The target is a bacterial DUF4926 domain-containing protein.

Target sequence: MKLLDVVALTEDLPESGLHRGQVGTIVEAYEPGVFEVEFSDLTGKAYAIETLNASQLMTLYHQPIGEKTLLV

Starting antibody Fv, with heavy (HC) and light (LC) chains each numbered sequentially: VH: QVQLQQSGDDLVKPGASVKLSCKASGYTFTRNRMDWIKQRPGQGLEWIGRILTASGRTYYNEIFKGKATLTVDISSSTAYIQLSSLSSEDSAVYFCARSEPGRSYYDYWGQGTSVTVSS VL: DIQMTQSPASLSASVGETVTITCRTSGDIGYSLAWYQQKQGKSPQLLVYNINNLADGVPSRFSGSGSVTQYTLKISSLQPEDFGNYYCQHNFRTQATFGGGTKVEIK

Predicted starting complex, target first:
Amino acid sequence: MKLLDVVALTEDLPESGLHRGQVGTIVEAYEPGVFEVEFSDLTGKAYAIETLNASQLMTLYHQPIGEKTLLV
Amino acid sequence: QVQLQQSGDDLVKPGASVKLSCKASGYTFTRNRMDWIKQRPGQGLEWIGRILTASGRTYYNEIFKGKATLTVDISSSTAYIQLSSLSSEDSAVYFCARSEPGRSYYDYWGQGTSVTVSS
Amino acid sequence: DIQMTQSPASLSASVGETVTITCRTSGDIGYSLAWYQQKQGKSPQLLVYNINNLADGVPSRFSGSGSVTQYTLKISSLQPEDFGNYYCQHNFRTQATFGGGTKVEIK
């Protein structure tokens, strides 16, 4: 999990009005496992920014991770 | 110990630009946030914006978009605010203030820089 | 967007009195409310964070309380060094906001 990764919340953040499953981008890495996450609407406008632990986040992938060699 | 040392006061002409600095020491500059706050004479505190000091990502009060530009120089641990198209309404004291990750308050403040726009 | 209204705008009190300053918000801000003291010609200094936690070195005569949309700073047994301006502040989402301030004058 690193800068510019796309992530989803794994839990609700009631104080911030954010919910499990909301998608954000890591915009700053502070210390191991501590990140600043920006939540943006579909137009790209940031509507929230939160400092979160890696345990509160799940990395999202738009394509398969790691290419397996299928040649036998 | 944490210190935020701001640049000296400026007297500037209307329509000009000014760039103010805030040099940080005593902590890891890139693992914190830096905010800028304006205070007009005899007035309250007004939040200008925030910069994430490693990435340079910025967040502004809508009122200050187009007026203020926040930047950083990581190698010198210095944050900057540039104020453009100065008018008398920009005459104020400008503070830099630090917040730690996950904290919503400013534990250290610079001494402030006074900008006076001559009429 | 969250509006903040701080009251009173000014107050005068004698040494030894107890005073309260109130900050009201237009919506629930959670626990991210802080209070600052600013003496004339100086930068603000943190007094209270997260509603009711005293910053290091702040005398115990200062206390914060409140929830949801109403928050209070209390100064018990007011001292001569307590006069100055006081501000509430919150962070919500991408924005920070300060209250309008309260000037505390000693009679």

Every structure, gain, loss and tie described here is computed rather than measured.

## Mutant 1: HC T53H, LC T94R

HC T53H in CDR-H2 with LC T94R in CDR-L3 scores about level with the starting design, which remains the working design. HC 53 loses its backbone hydrogen bond to target E28, and LC 94 goes from touching target A46, A48 and I49 to touching only I49. A new hydrogen bond from LC R93 to the target S16 backbone may offset the losses.

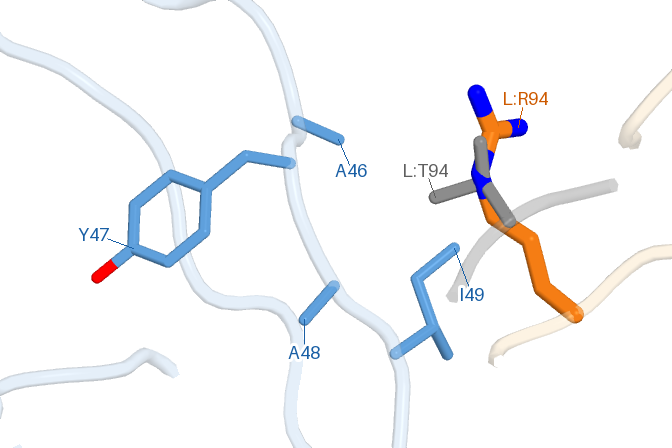
LC T94R beside target A46, Y47, A48 and I49, with the old side chain gray, the new one orange and target residues blue. Only one of the repeated predictions is pictured each time, with dashes for its possible hydrogen bonds; the text goes by what most predictions agree on, which may be fewer bonds.

## Mutant 2: HC S55I, HC R57Y, LC Y31F

The calculation strongly disfavors HC S55I, HC R57Y and LC Y31F together. In CDR-H2, S55 hydrogen bonds to target E28 and the V27 backbone, while R57 forms a salt bridge with target E38. LC Y31 rests against target E15. Removing polar partners of two carboxylates is a plausible cause, but the mutant cannot be placed reliably and no substitution is isolated.

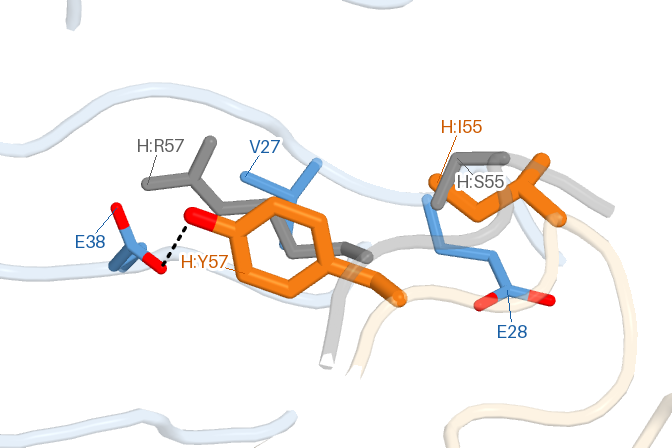
HC S55I and R57Y with target V27, E28 and E38.

## Mutant 3: HC Y59T

HC Y59T, in CDR-H2, is far inferior by the score. The tyrosine lies against target E38 and I49 and hydrogen bonds to E38. Threonine also has a hydroxyl but is probably too short to do both jobs, and the model finds no dependable binding arrangement.

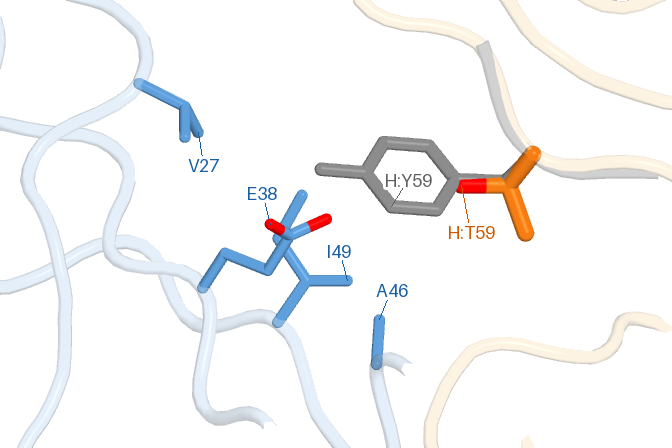
HC Y59T overlaid on the working design's pose, with target V27, E38, A46 and I49.

## Mutant 4: HC R31K

HC R31K, in CDR-H1, is favored by the calculation and joins the working design. Arginine hydrogen bonds to the target Y30 backbone, whereas lysine packs against that residue. The charge is unchanged, and HC S55 loses its bond to the target V27 backbone, so the contacts do not readily explain the gain.

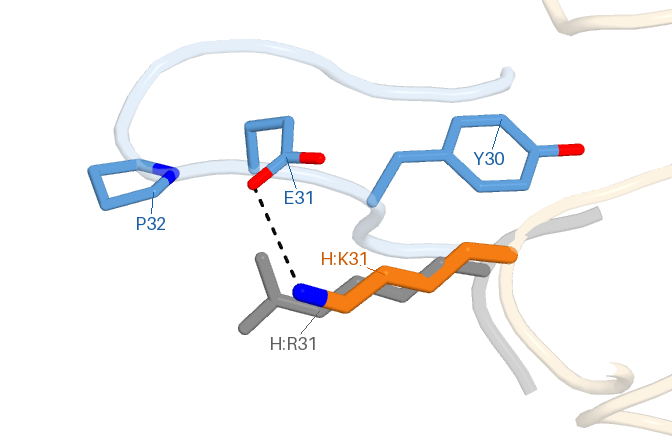
HC R31K near target Y30, E31 and P32.

## Mutant 5: HC Y59G

With HC Y59G, the design is heavily disfavored and has no trustworthy modelled complex. Glycine removes the whole side chain that bonds to target E38 and, in this background, covers E38, A46 and I49. It may also loosen the local backbone.

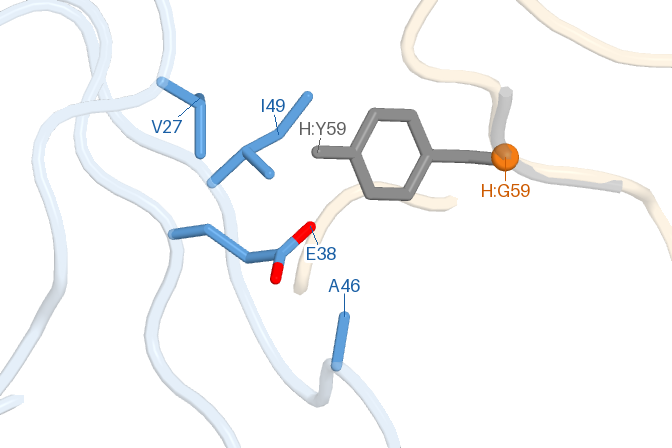
HC Y59G superimposed on the working design's pose, with target V27, E38, A46 and I49.

## Mutant 6: HC A54G, LC T94I

Pairing HC A54G with LC T94I is far superior by the score, and both are carried forward. LC I94 keeps threonine's current contacts with target A46, Y47 and A48 and adds I49, as suits a nonpolar side chain on a largely hydrophobic patch. HC G54 gives up alanine's packing against target E28 but keeps the backbone hydrogen bond.

Hydrogen bonds also appear from HC K31 and S55 to the backbones of target A29 and V27, respectively, and from the LC Y31 backbone to target E15. The credit cannot be divided between the substitutions.

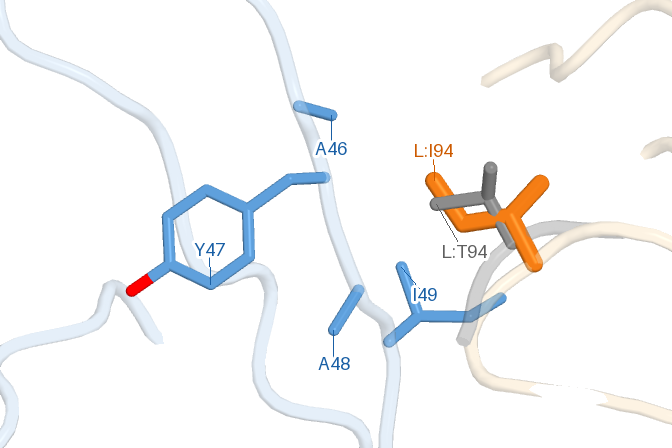
LC T94I with target A46, Y47, A48 and I49.

## Mutant 7: HC K31R, LC I94Y

The reversion HC K31R plus LC I94Y is inferior to the working design. LC Y94 touches target A46 and I49 but no longer Y47 or A48, and neighboring LC F92 and R93 lose their hold on the target S16–G17 loop. HC R31 gains contact with target E31 but lacks lysine's bond to A29. The bulky ring may displace CDR-L3, although mutant 4 suggests the reversion also costs something.

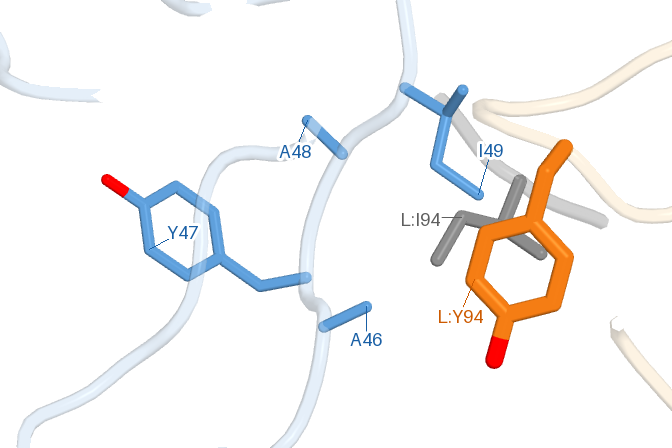
LC I94Y alongside target A46, Y47, A48 and I49.

## Mutant 8: HC Y59E, LC R93F

HC Y59E combined with LC R93F is strongly disfavored. No reliable pose emerges, so any explanation rests on the old contacts. Glutamate would put a negative charge beside target E38, and phenylalanine's side chain cannot replace the hydrogen bonds from LC R93 to the backbones of target S16 and G17.

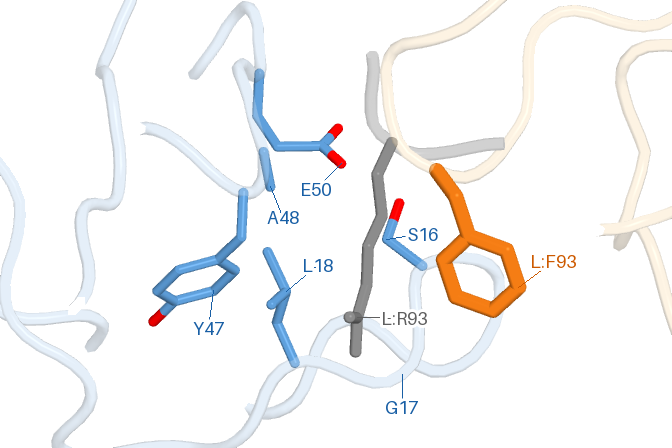
LC R93F overlaid on the working design's pose, with target S16, G17, L18, Y47, A48 and E50.

## Mutant 9: HC R33K, L52Y, G54N

The calculation disfavors the combination of HC R33K, L52Y and G54N. HC Y52 adds a hydrogen bond to target E36 while trading contact with V27 for Y30, and HC N54 adds a bond to target E28. However, HC K33 in CDR-H1 loses arginine's salt bridge to target E36, and HC K31 and S55 lose hydrogen bonds too. The new bonds apparently fail to repay those lost.

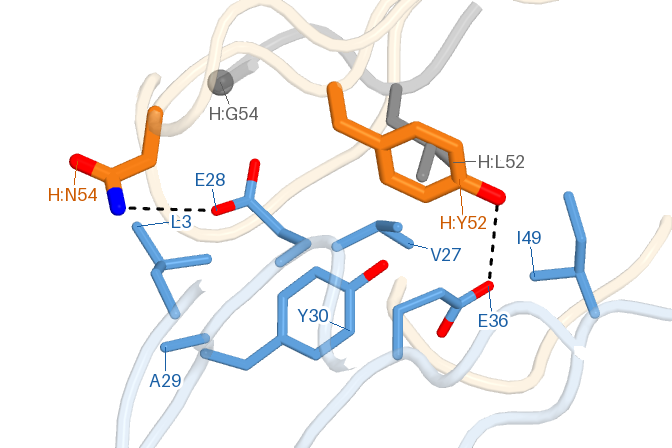
HC L52Y and G54N among target L3, V27, E28, A29, Y30, E36 and I49.

## Mutant 10: HC R50I, L52K

HC R50I with L52K, both in CDR-H2, is much inferior by the score and leaves the pose uncertain. HC R50 only grazes target I49, while HC L52 nestles against target V27, E28 and E36. Lysine might seem suited to those glutamates, but leucine's shape may matter more, or HC R50 may support the antibody's own loops.

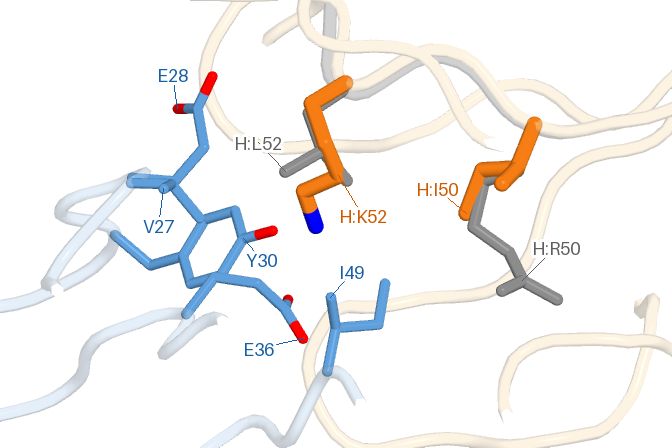
HC L52K and R50I laid onto the working design's pose, with target V27, E28, Y30, E36 and I49.

## Mutant 11: LC F92N

LC F92N, in CDR-L3, is disfavored by the calculation. Phenylalanine leans on target S16, whereas asparagine finds no lasting contact. Hydrogen bonds from LC Y31 to target E15 and LC R93 to target G17 also disappear, suggesting that the ring helps seat both LC loops on this stretch.

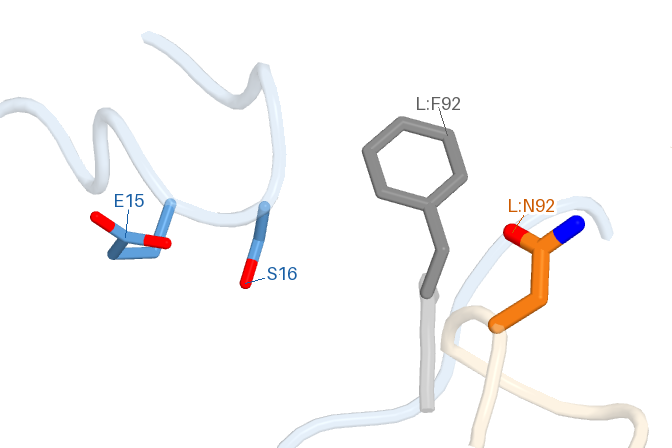
LC F92N next to target E15 and S16.

## Mutant 12: HC T53S, HC Y59V, LC I29L

Together, HC T53S, HC Y59V and LC I29L are far inferior by the score, with no convincing pose. HC T53 and LC I29 only brush target E28 and E15, respectively. Valine cannot supply tyrosine's hydrogen bond to target E38, and the earlier single mutants make HC 59 the likeliest cause.

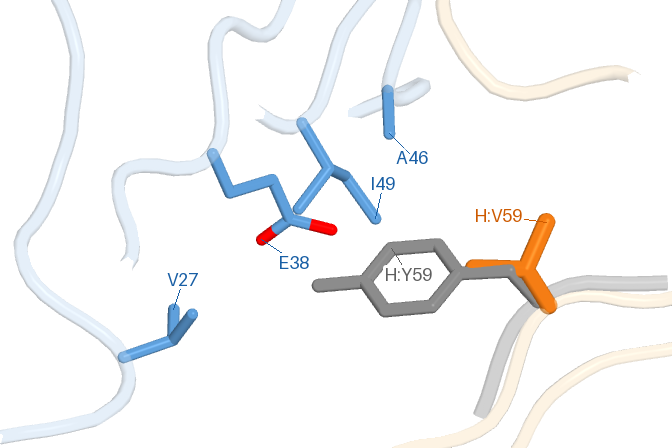
HC Y59V with target V27, E38, A46 and I49.

## Mutant 13: HC E100R, LC G30R, LC Y31S

The calculation favors HC E100R with LC G30R and Y31S, and all three enter the working design. In CDR-L1, where glycine hardly reaches target E15, R30 packs against it and hydrogen bonds to the target P14 backbone. LC S31 keeps the backbone bond to target E15 and adds one through its hydroxyl.

HC 100, in CDR-H3, has no persistent contact before or after, though adjacent HC P101 now touches target T51. The added positive charge may suit this acidic surface, but the individual contributions are unresolved.

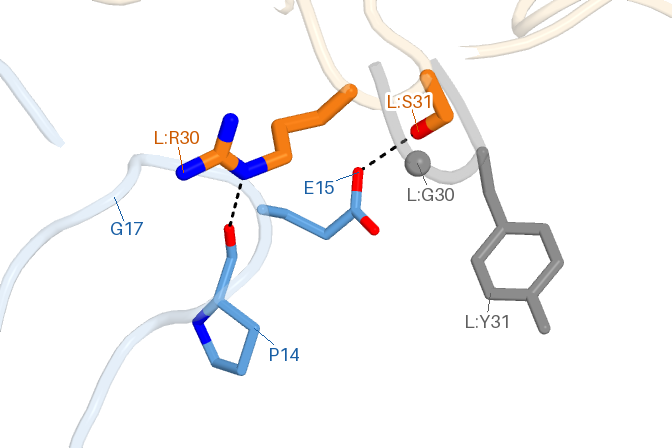
LC G30R and Y31S beside target P14, E15 and G17.

## Mutant 14: HC Y59I, LC R93L

HC Y59I plus LC R93L is inferior by the score. HC I59 retains contact with target I49 but loses E38. LC L93 stays against target A48 and exchanges the S16 and G17 bonds for a backbone-to-backbone bond with I49. The penalty is milder than in the other HC 59 mutants, perhaps because isoleucine preserves some packing or this background is more forgiving.

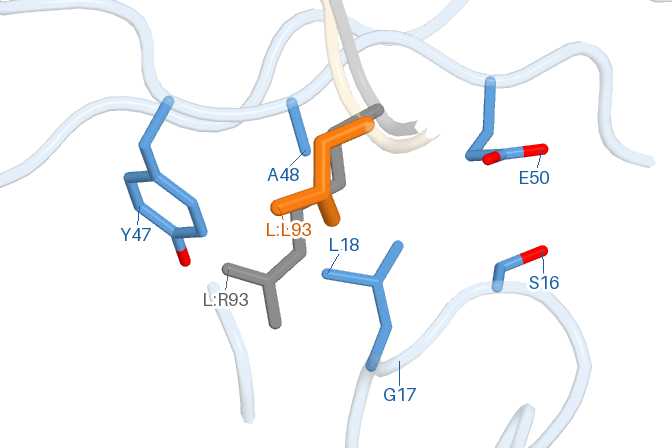
LC R93L with target S16, G17, L18, Y47, A48 and E50.

## Mutant 15: HC S104T

HC S104T leaves the score essentially unchanged and is not adopted. Neither residue at this CDR-H3 position consistently touches the target, so the extra methyl group presumably has little to affect.

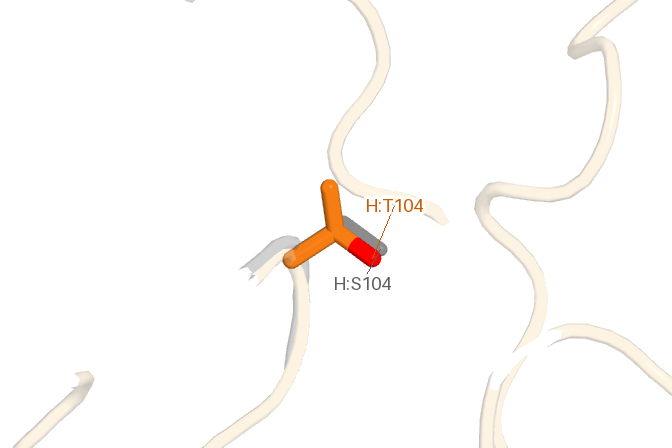
HC S104T, with no target residue near enough to draw.

## Mutant 16: HC N32S, LC I94V

The calculation is roughly indifferent to HC N32S with LC I94V, so the working design stands. Either residue at HC 32 only skims target Y30. LC V94 keeps target A46, Y47 and A48 but loses I49, while HC K31 trades its bond to target Y30 for contact with E31. Reaching target I49 from LC 94 thus seems dispensable.

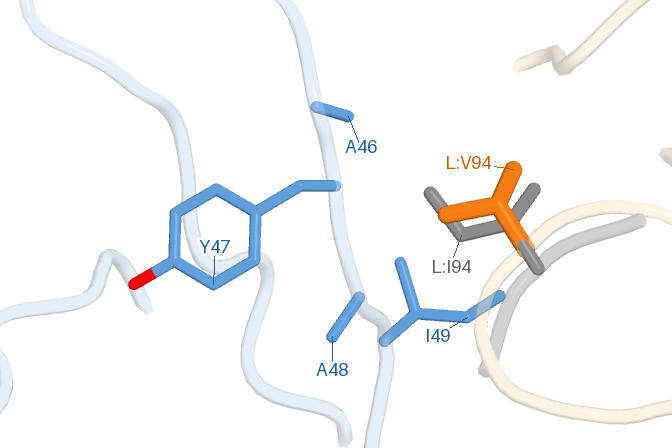
LC I94V near target A46, Y47, A48 and I49.

## The resulting design and the target's preferences

The best design is mutant 13, which carries HC R31K, A54G and E100R with LC G30R, Y31S and T94I. It is far superior to the start by the score, and its interface is confidently predicted.

Final sequence: VH: QVQLQQSGDDLVKPGASVKLSCKASGYTFTKNRMDWIKQRPGQGLEWIGRILTGSGRTYYNEIFKGKATLTVDISSSTAYIQLSSLSSEDSAVYFCARSRPGRSYYDYWGQGTSVTVSS VL: DIQMTQSPASLSASVGETVTITCRTSGDIRSSLAWYQQKQGKSPQLLVYNINNLADGVPSRFSGSGSVTQYTLKISSLQPEDFGNYYCQHNFRIQATFGGGTKVEIK

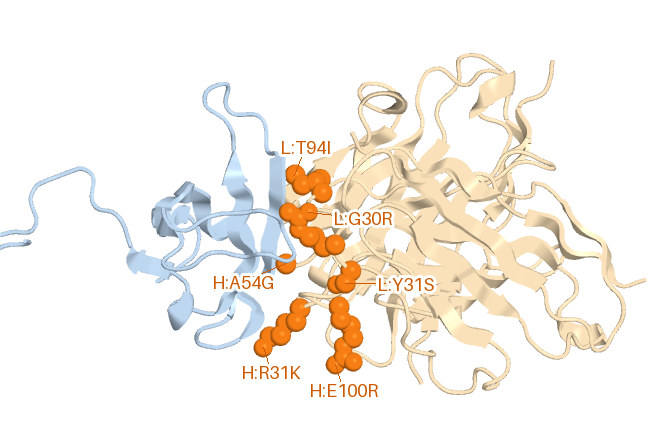
The whole final complex, with the target pale blue, the binder pale orange and side chains that differ from the start as orange spheres.

The predictions favor a binder that meets the target's glutamates with positive charges and hydrogen bond donors: HC R33 for E36, HC R57 and Y59 for E38, HC S55 and the G54 backbone for E28, and LC R30 and S31 around E15. They also favor LC R93 bonding to the target S16–G17 backbone, leucine at HC 52, and a branched aliphatic residue, isoleucine or valine, at LC 94 over target A46–A48.

Most of these preferences are inferred from combined substitutions. Single mutants directly support tyrosine at HC 59, phenylalanine over asparagine at LC 92, and lysine over arginine at HC 31.

Above all, the predictions argue against replacing HC Y59. They also disfavor combinations that remove the salt bridges, make HC 55 hydrophobic, put lysine or tyrosine at HC 52, or place aromatic rings at LC 93 or 94.